Student: A phenylalanine sits amid the small side chains of a β-sheet on our target, a YadA C-terminal domain-containing protein from an unclassified Aliivibrio.

The target sequence is: HIALSANQNTVNNADLISSNSDAVDKNTADIQQNTNDIKDLRSDFKEMGKRVDGTAAMGMATSSLFQPYGIGKANVTVGLGNYNGANAVAFGSGIRIDEHVALRANVAYVDSTNDTGFGVGASYEW

The starting 72-residue minibinder is: SELEEKAAAVARTGKEVADQLEEVQRILKELKEADKKDKKEILAELLAAYAVLIEKMLNSAKAMVEYMKVNN

Modelled complex:
């Protein structure tokens, strides 16, 4: 009776040990997956930082562009921008069609992410 | 060399921008001198040429960035 009870406790303990081992294996795999996911997120965050820097560099390059002076004239201008190590080149063009109407466009390209920017505008002067 | 290739690309795309700007300026002069009945067609030609200019400017911006990467 006592020997039968001790034998059942030994079998129950072996089952619990096996179940715990399976849980540990599962948790170990989950930890590895989480570790890999964290590494991926950190990489994505770093790339986002480069994109922010590149966007600011494009803004600096574009804001350095000039406008045409002459009515009936077209121009091309170039600008450079840097922000936090990111470099961008921008080109702008403007057309003063007549004394009232003007059009403009610009493009920019950044070295850190190889991103492109594009903008257009129009104006009317009375 | 790679530097020479990038420099040549900058020169080539820069010339393409300049040539296309001359084309845009030619059409703009034509628009100024045209009769009212012809202006719509010439304006369409101007806008099409301007779109090509924008493409050439982008190509030159890319070439300049690539040159700066190699030239430090």
């Amino acid at each position: 009776h006592i020997a039968l009870s001790a034998n059942q406790n030994t079998v129950n303990n072996a089952d619990l040990i096996s179940s715990n081992s399976d849980a540990v294996d599962k948790n170990t795999a989950d930890i590895q997956q989480n570790t890999n996911d964290i590494k991926d997120l950190r990489s994505d965050f770093k790339e986002m930082g480069k994109r922010v820097d590149g966007t600011a560099a494009m803004g600096m390059a574009t804001s350095s562009l000039f406008q045409p002076y002459g009515i009936g004239k077209a121009n091309v201008t170039v600008g450079l921008g840097n922000y936090n190590g990111a470099n961008a080149v921008a080109f702008g063009s403007g057309i003063r069609i007549d004394e009232h109407v003007a059009l403009r466009a610009n493009v920019a390209y950044v070295d850190s992410t190889n991103d492109t920017g594009f903008g257009v505008g129009a104006s009317y002067e009375w | 060399s790679e530097l020479e290739e990038k420099a040549a690309a900058v020169a080539r795309t820069g010339k393409e921008v300049a040539d296309q700007l001359e084309e845009v300026q030619r059409i703009l002069k034509e628009l100024k001198e045209a009769d009212k009945k012809d202006k719509k067609e010439i304006l369409a030609e101007l806008l099409a040429a301007y779109a090509v200019l924008i493409e050439k400017m982008l190509n030159s911006a890319k070439a300049m960035v690539e040159y700066m990467k190699v030239n430090n």

How do they meet?

Tutor: Every structure and binding verdict here is computed, not measured. That residue is the target's Phe91, and the binder's second helix lies across it and the neighbouring strands. The first helix covers target Val76 and the loop around Ala74. We compare each design with the template, the best so far.

Student: Does Asp19→Glu + Leu43→Arg retain less affinity than the starting design?

Tutor: No, it is predicted to hold more, and becomes the template. Neither position, in the first and second helix respectively, touches the target steadily before or after. Binder Gln25 even loses its hydrogen bond to the backbone of target Ala74, so the contacts don't explain the gain.

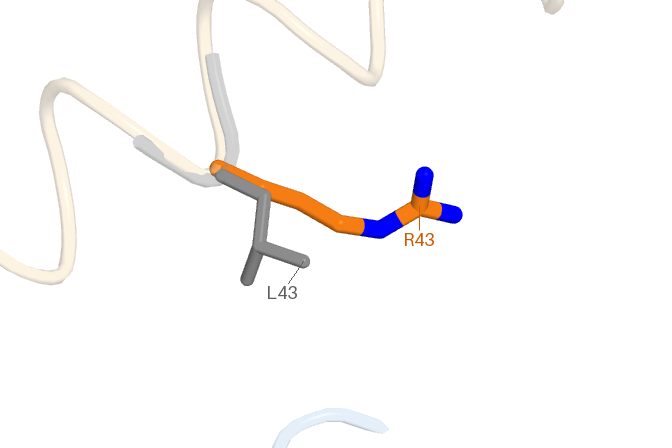
Leu43→Arg, with the old side chain gray and the new one orange; target residues would be blue, but none is near enough to draw. The close-ups each come from a single predicted structure, whose polar contacts are dashed; a bond that most other predictions lack is treated as absent in the text.

Student: Ile54→Leu + Ala61→Asn would impair recognition. True?

Tutor: True, predicted recognition suffers badly. In the second helix, Leu54 keeps target Ala105 but loses Phe118, while Asn61 leaves target Val89 and Phe91 for Val107. A polar amide may fit poorly on that greasy surface, though either replacement could be responsible.

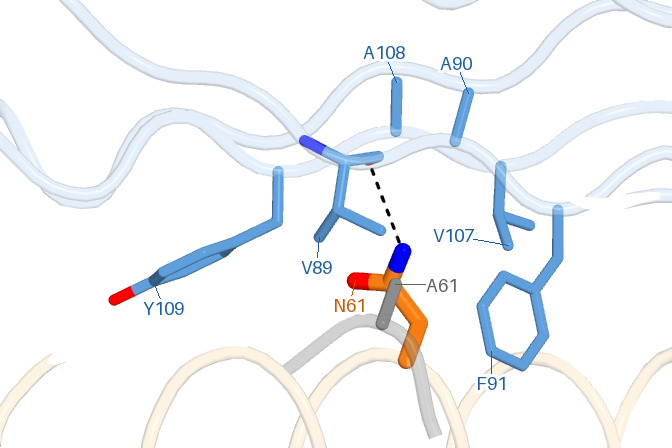
Ala61→Asn with target Val89, Phe91, Val107 and Tyr109.

Student: Is Gln25→Met + Glu66→Phe a tighter or a looser binder?

Tutor: Much looser, by prediction. Gln25 only grazes target Ala74, whereas methionine rests against Lys73 and Ala74. Phe66 settles on target Tyr109, which glutamate merely brushed. Binder Leu28 loses Ala74, but these contacts hardly account for so large a drop.

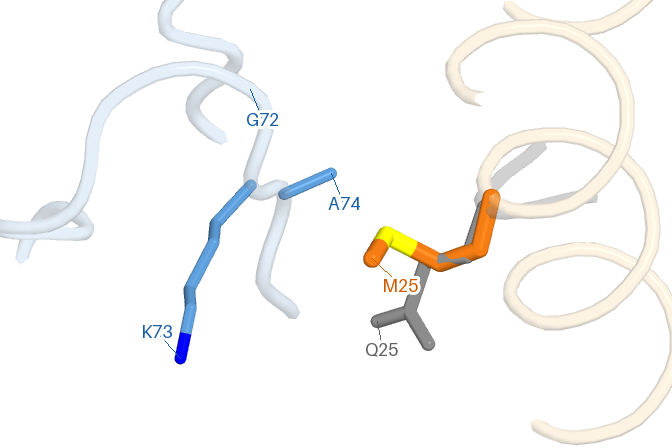
Gln25→Met beside target Gly72, Lys73 and Ala74.

Student: Could Gln25→Lys + Lys62→Met cost the binder some grip?

Tutor: Yes, the predicted grip loosens greatly, and no reliable bound arrangement emerges. The pair puts a positive charge near target Lys73 and removes one from the side chain lying against target Tyr109. Either might hurt.

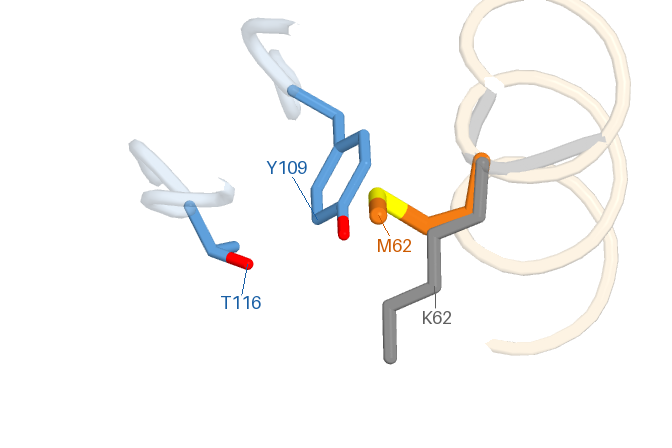
Lys62→Met, overlaid on the template's pose, with target Tyr109 and Thr116.

Student: Does Met57→Phe undermine what the template does well?

Tutor: Yes, severely in the prediction, which cannot place the binder with confidence. Met57, midway along the second helix, spreads over target Val76, Phe91, Gly92, Ser93 and Val107. A flexible chain can probably follow that shallow surface in a way a rigid ring cannot.

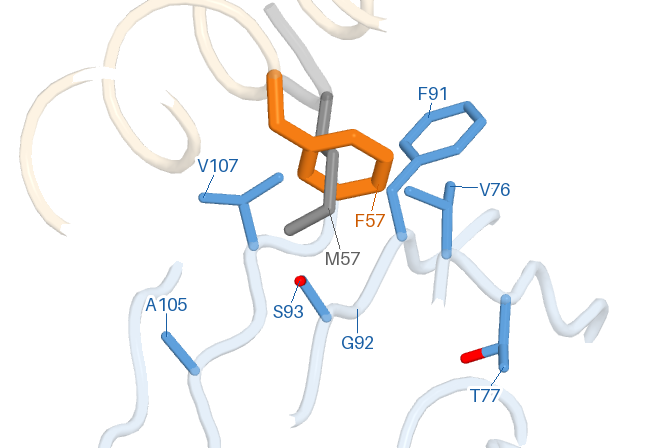
Met57→Phe among target Val76, Phe91, Gly92, Ser93 and Val107.

Student: Does Leu28→Val reduce affinity?

Tutor: Yes, predicted affinity decreases. From the first helix, leucine reaches target Lys73, Ala74 and Ile95. Valine keeps Ile95 but trades the other two for Gly72. Binder Gln25 gains hydrogen bonds to the loop's backbone, while binder Tyr50 loses one to target Ser93. The shorter side chain may shift how the helices sit.

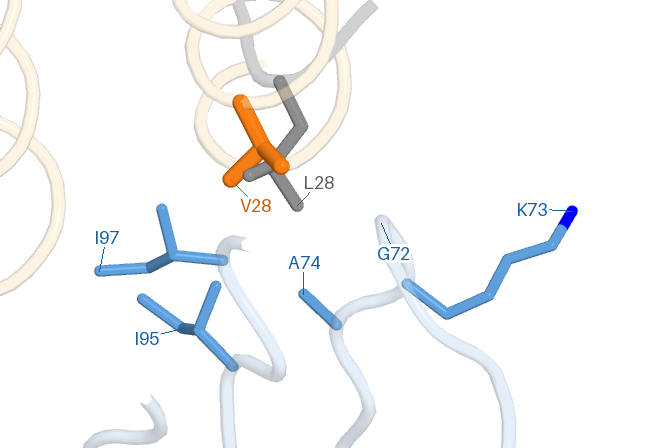
Leu28→Val near target Gly72, Lys73, Ala74 and Ile95.

Student: Does Tyr50→Leu retain less affinity than the template?

Tutor: Yes, far less is predicted, with no trustworthy placement. Tyr50, in the second helix, lies against target Ser93, Ile95 and Ala105, and hydrogen-bonds to Ser93 and the backbones of Ser93 and Ala105. Leucine stays hydrophobic but offers neither a flat ring nor a side-chain hydrogen bond.

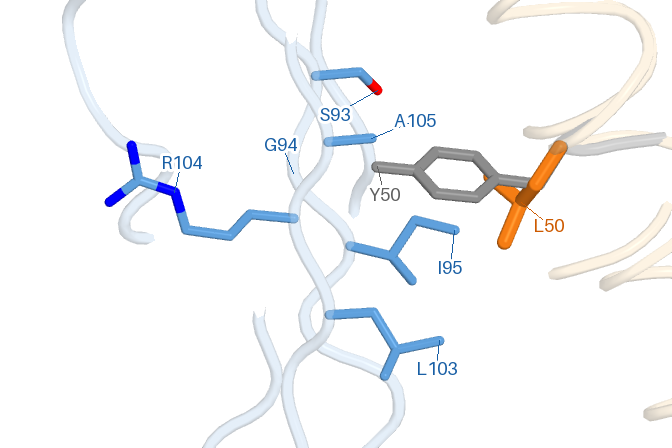
Tyr50→Leu, overlaid on the template's pose, with target Ser93, Ile95 and Ala105.

Student: Would Gln25→Val + Ser60→Glu impair recognition?

Tutor: Yes, predicted recognition falls sharply, leaving the binding position uncertain. Ser60 sits against target Phe91, where a larger, charged group could be unwelcome. Valine also removes the amide beside target Ala74, so the blame can't be assigned.

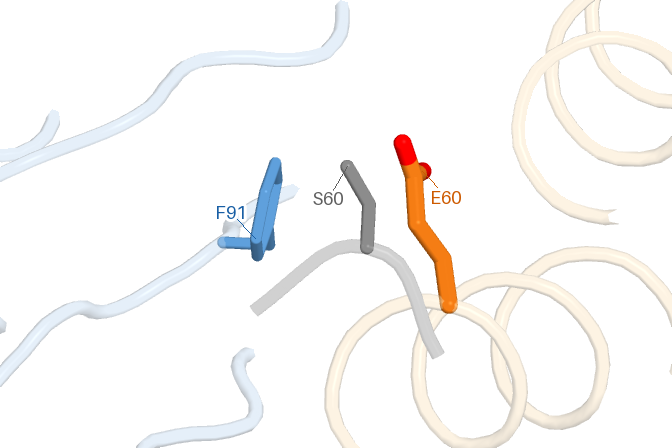
Ser60→Glu beside target Phe91.

Student: Is Tyr50→Met + Ser60→Phe tighter or looser?

Tutor: Far looser in the prediction, with no dependable pose. Methionine gives up tyrosine's ring and hydrogen bonds at target Ser93, and phenylalanine might crowd target Phe91. This design alone cannot separate the two.

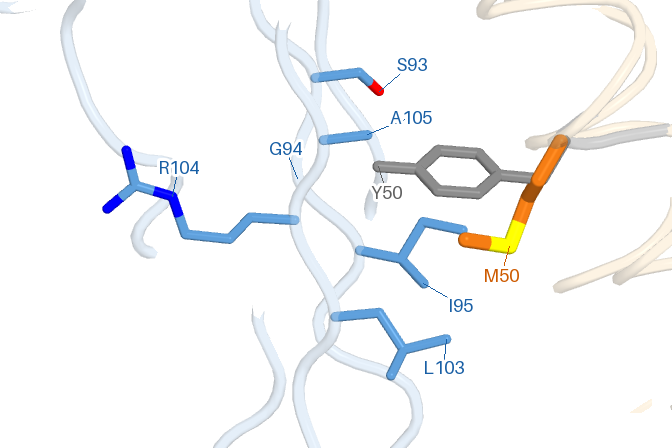
Tyr50→Met, overlaid on the template's pose, with target Ser93, Ile95 and Ala105.

Student: Could Tyr50→Met by itself cost some grip?

Tutor: Yes, the modelled grip loosens greatly, again without a settled pose. Length and hydrophobicity apparently cannot stand in for tyrosine here. This replacement is enough for a large loss, so the previous design says little about Phe60.

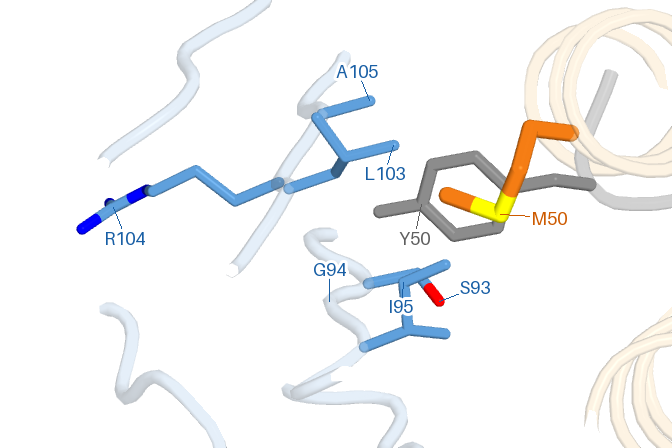
Tyr50→Met with target Ser93, Ile95, Leu103 and Ala105.

Student: Does Met57→Thr undermine the template?

Tutor: Yes, predicted binding is much weaker. Threonine keeps target Phe91 but loses Val76, Gly92, Ser93 and Val107. Binder Leu21 also leaves Val76, and binder Tyr50 loses a hydrogen bond to Ser93. Taken with the phenylalanine result, this suggests position 57 needs both reach and flexibility.

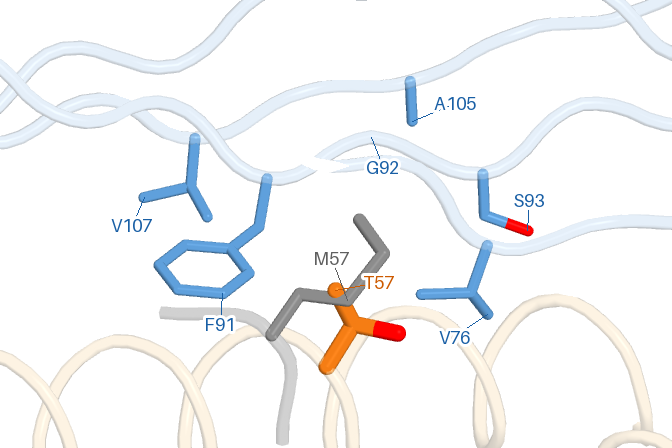
Met57→Thr among target Val76, Phe91, Gly92, Ser93 and Val107.

Student: Does Tyr50→Ser reduce affinity?

Tutor: Yes, predicted affinity drops steeply, and no convincing complex forms. Serine keeps a hydroxyl, but probably holds it too close to the helix to reach target Ser93, and it has no ring to cover Ile95 and Ala105.

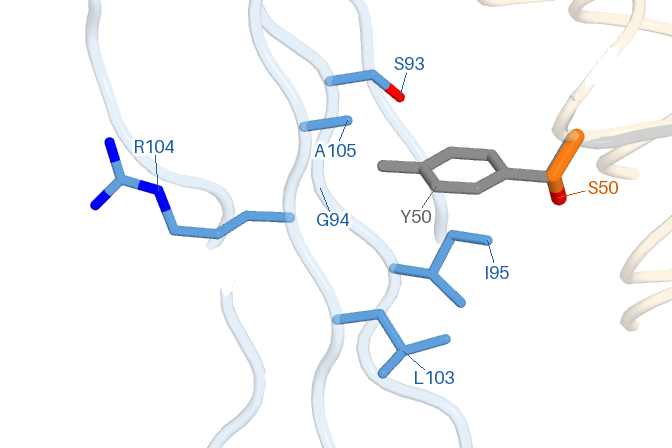
Tyr50→Ser, overlaid on the template's pose, with target Ser93, Ile95 and Ala105.

Student: Does Val17→Ile + Gln25→Asn retain less affinity?

Tutor: No, it is predicted to hold more, and this pair enters the template. In the first helix, isoleucine keeps target Val76, and its extra carbon extends the contact to Phe91. Asparagine lies against target Lys73 and Ala74 and hydrogen-bonds to the Ala74 backbone, although binder Leu28 loses touch with Ala74. Both replacements look useful, but neither is tested alone.

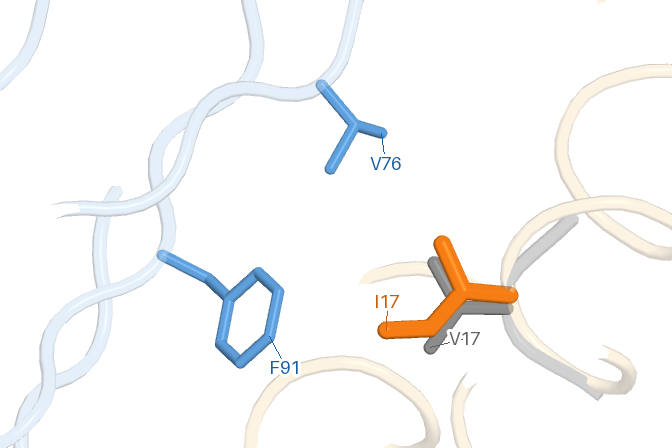
Val17→Ile with target Val76 and Phe91.

Student: Leu21→His would impair recognition. True?

Tutor: True, predicted recognition is impaired. Leucine, in the first helix, covers target Ala74, Asn75 and Val76. Histidine touches only Ala74, adding a hydrogen bond to its backbone, and binder Tyr50 loses one to target Ser93. The new bond seemingly doesn't repay the lost packing.

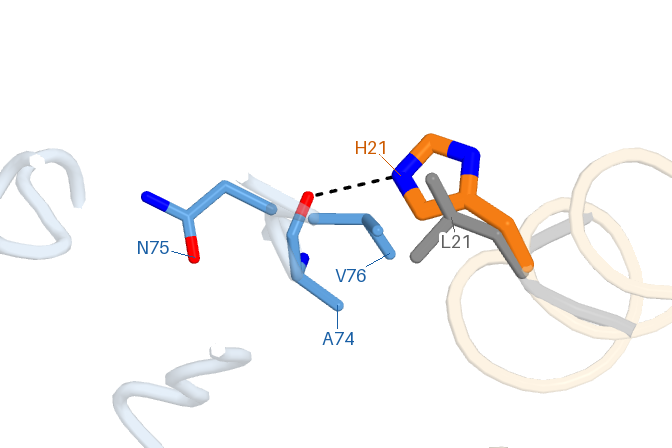
Leu21→His beside target Ala74, Asn75 and Val76.

Student: Is Lys62→Arg + Met64→Gly tighter or looser?

Tutor: Much looser, as modelled. Arginine lies against target Tyr109 just as lysine does. Met64 covers target Val89 and Phe91, whereas glycine scarcely meets Val89 and tends to destabilize helices. That makes glycine the likelier cause, though the pair doesn't prove it.

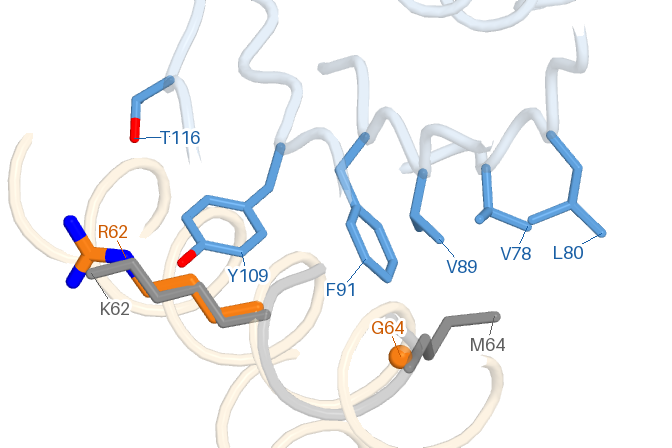
Lys62→Arg + Met64→Gly with target Val89, Phe91 and Tyr109.

Student: Could Tyr50→Trp cost the binder some grip?

Tutor: No, the predicted grip tightens, and this becomes the template. Tryptophan keeps target Ser93, Ile95 and Ala105 and extends to Leu103 and Arg104. It still hydrogen-bonds to Ser93, though no longer to its backbone. Elsewhere, binder Leu28 regains target Ala74, and binder Arg43 bonds to the backbone of target Ile97. Unlike leucine, methionine or serine, tryptophan shares tyrosine's combination of ring and hydrogen-bond donor, and its broader face probably covers the sheet better.

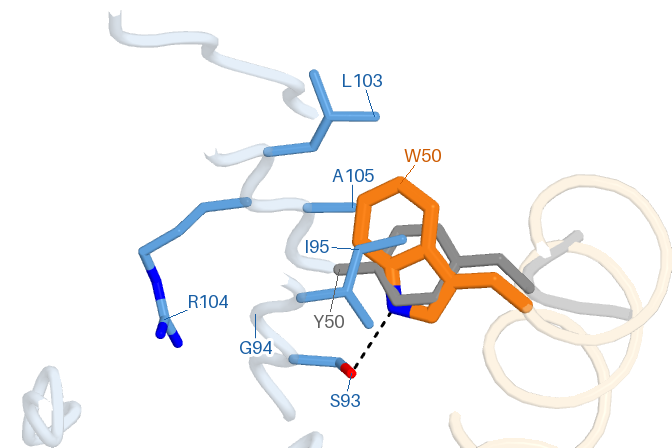
Tyr50→Trp with target Ser93, Ile95, Leu103, Arg104 and Ala105.

Student: Which design is best overall?

Tutor: That one, carrying Val17→Ile + Asp19→Glu + Gln25→Asn + Leu43→Arg + Tyr50→Trp. Its modelled interface is confident, and its predicted binding is far better than the starting design's.

Its sequence is: SELEEKAAAVARTGKEIAEQLEEVNRILKELKEADKKDKKEIRAELLAAWAVLIEKMLNSAKAMVEYMKVNN

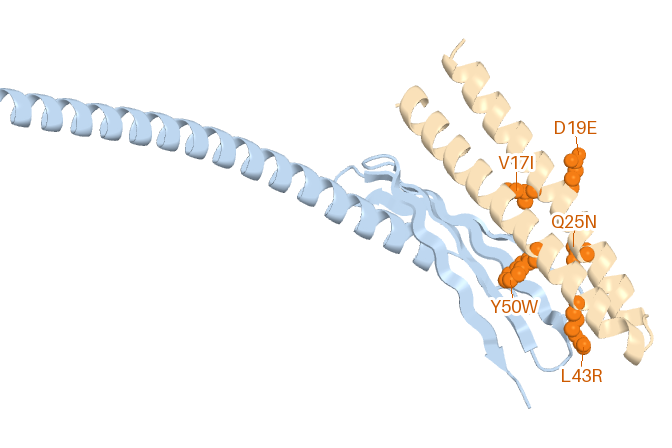
The final complex, with the target pale blue, the binder pale orange and side chains that differ from the start as orange spheres.

Student: So what does this target want from a binder?

Tutor: The predictions favor close, mostly hydrophobic coverage of the sheet. At binder position 50 they favor an aromatic that can donate a hydrogen bond to target Ser93, with tryptophan ahead of tyrosine. At 57 they favor flexible methionine spanning target Val76, Phe91 and Val107, and at 21 and 28, leucine against the Lys73 to Val76 stretch.

Paired replacements give less certain support for Ile17 reaching target Phe91, Asn25 bonding to the loop's backbone, small residues at 60 and 61, and retaining Ile54 and Met64.

The predictions disfavor losing the ring at 50, phenylalanine or threonine at 57, shortening Leu28, and trading Leu21's packing for a single hydrogen bond.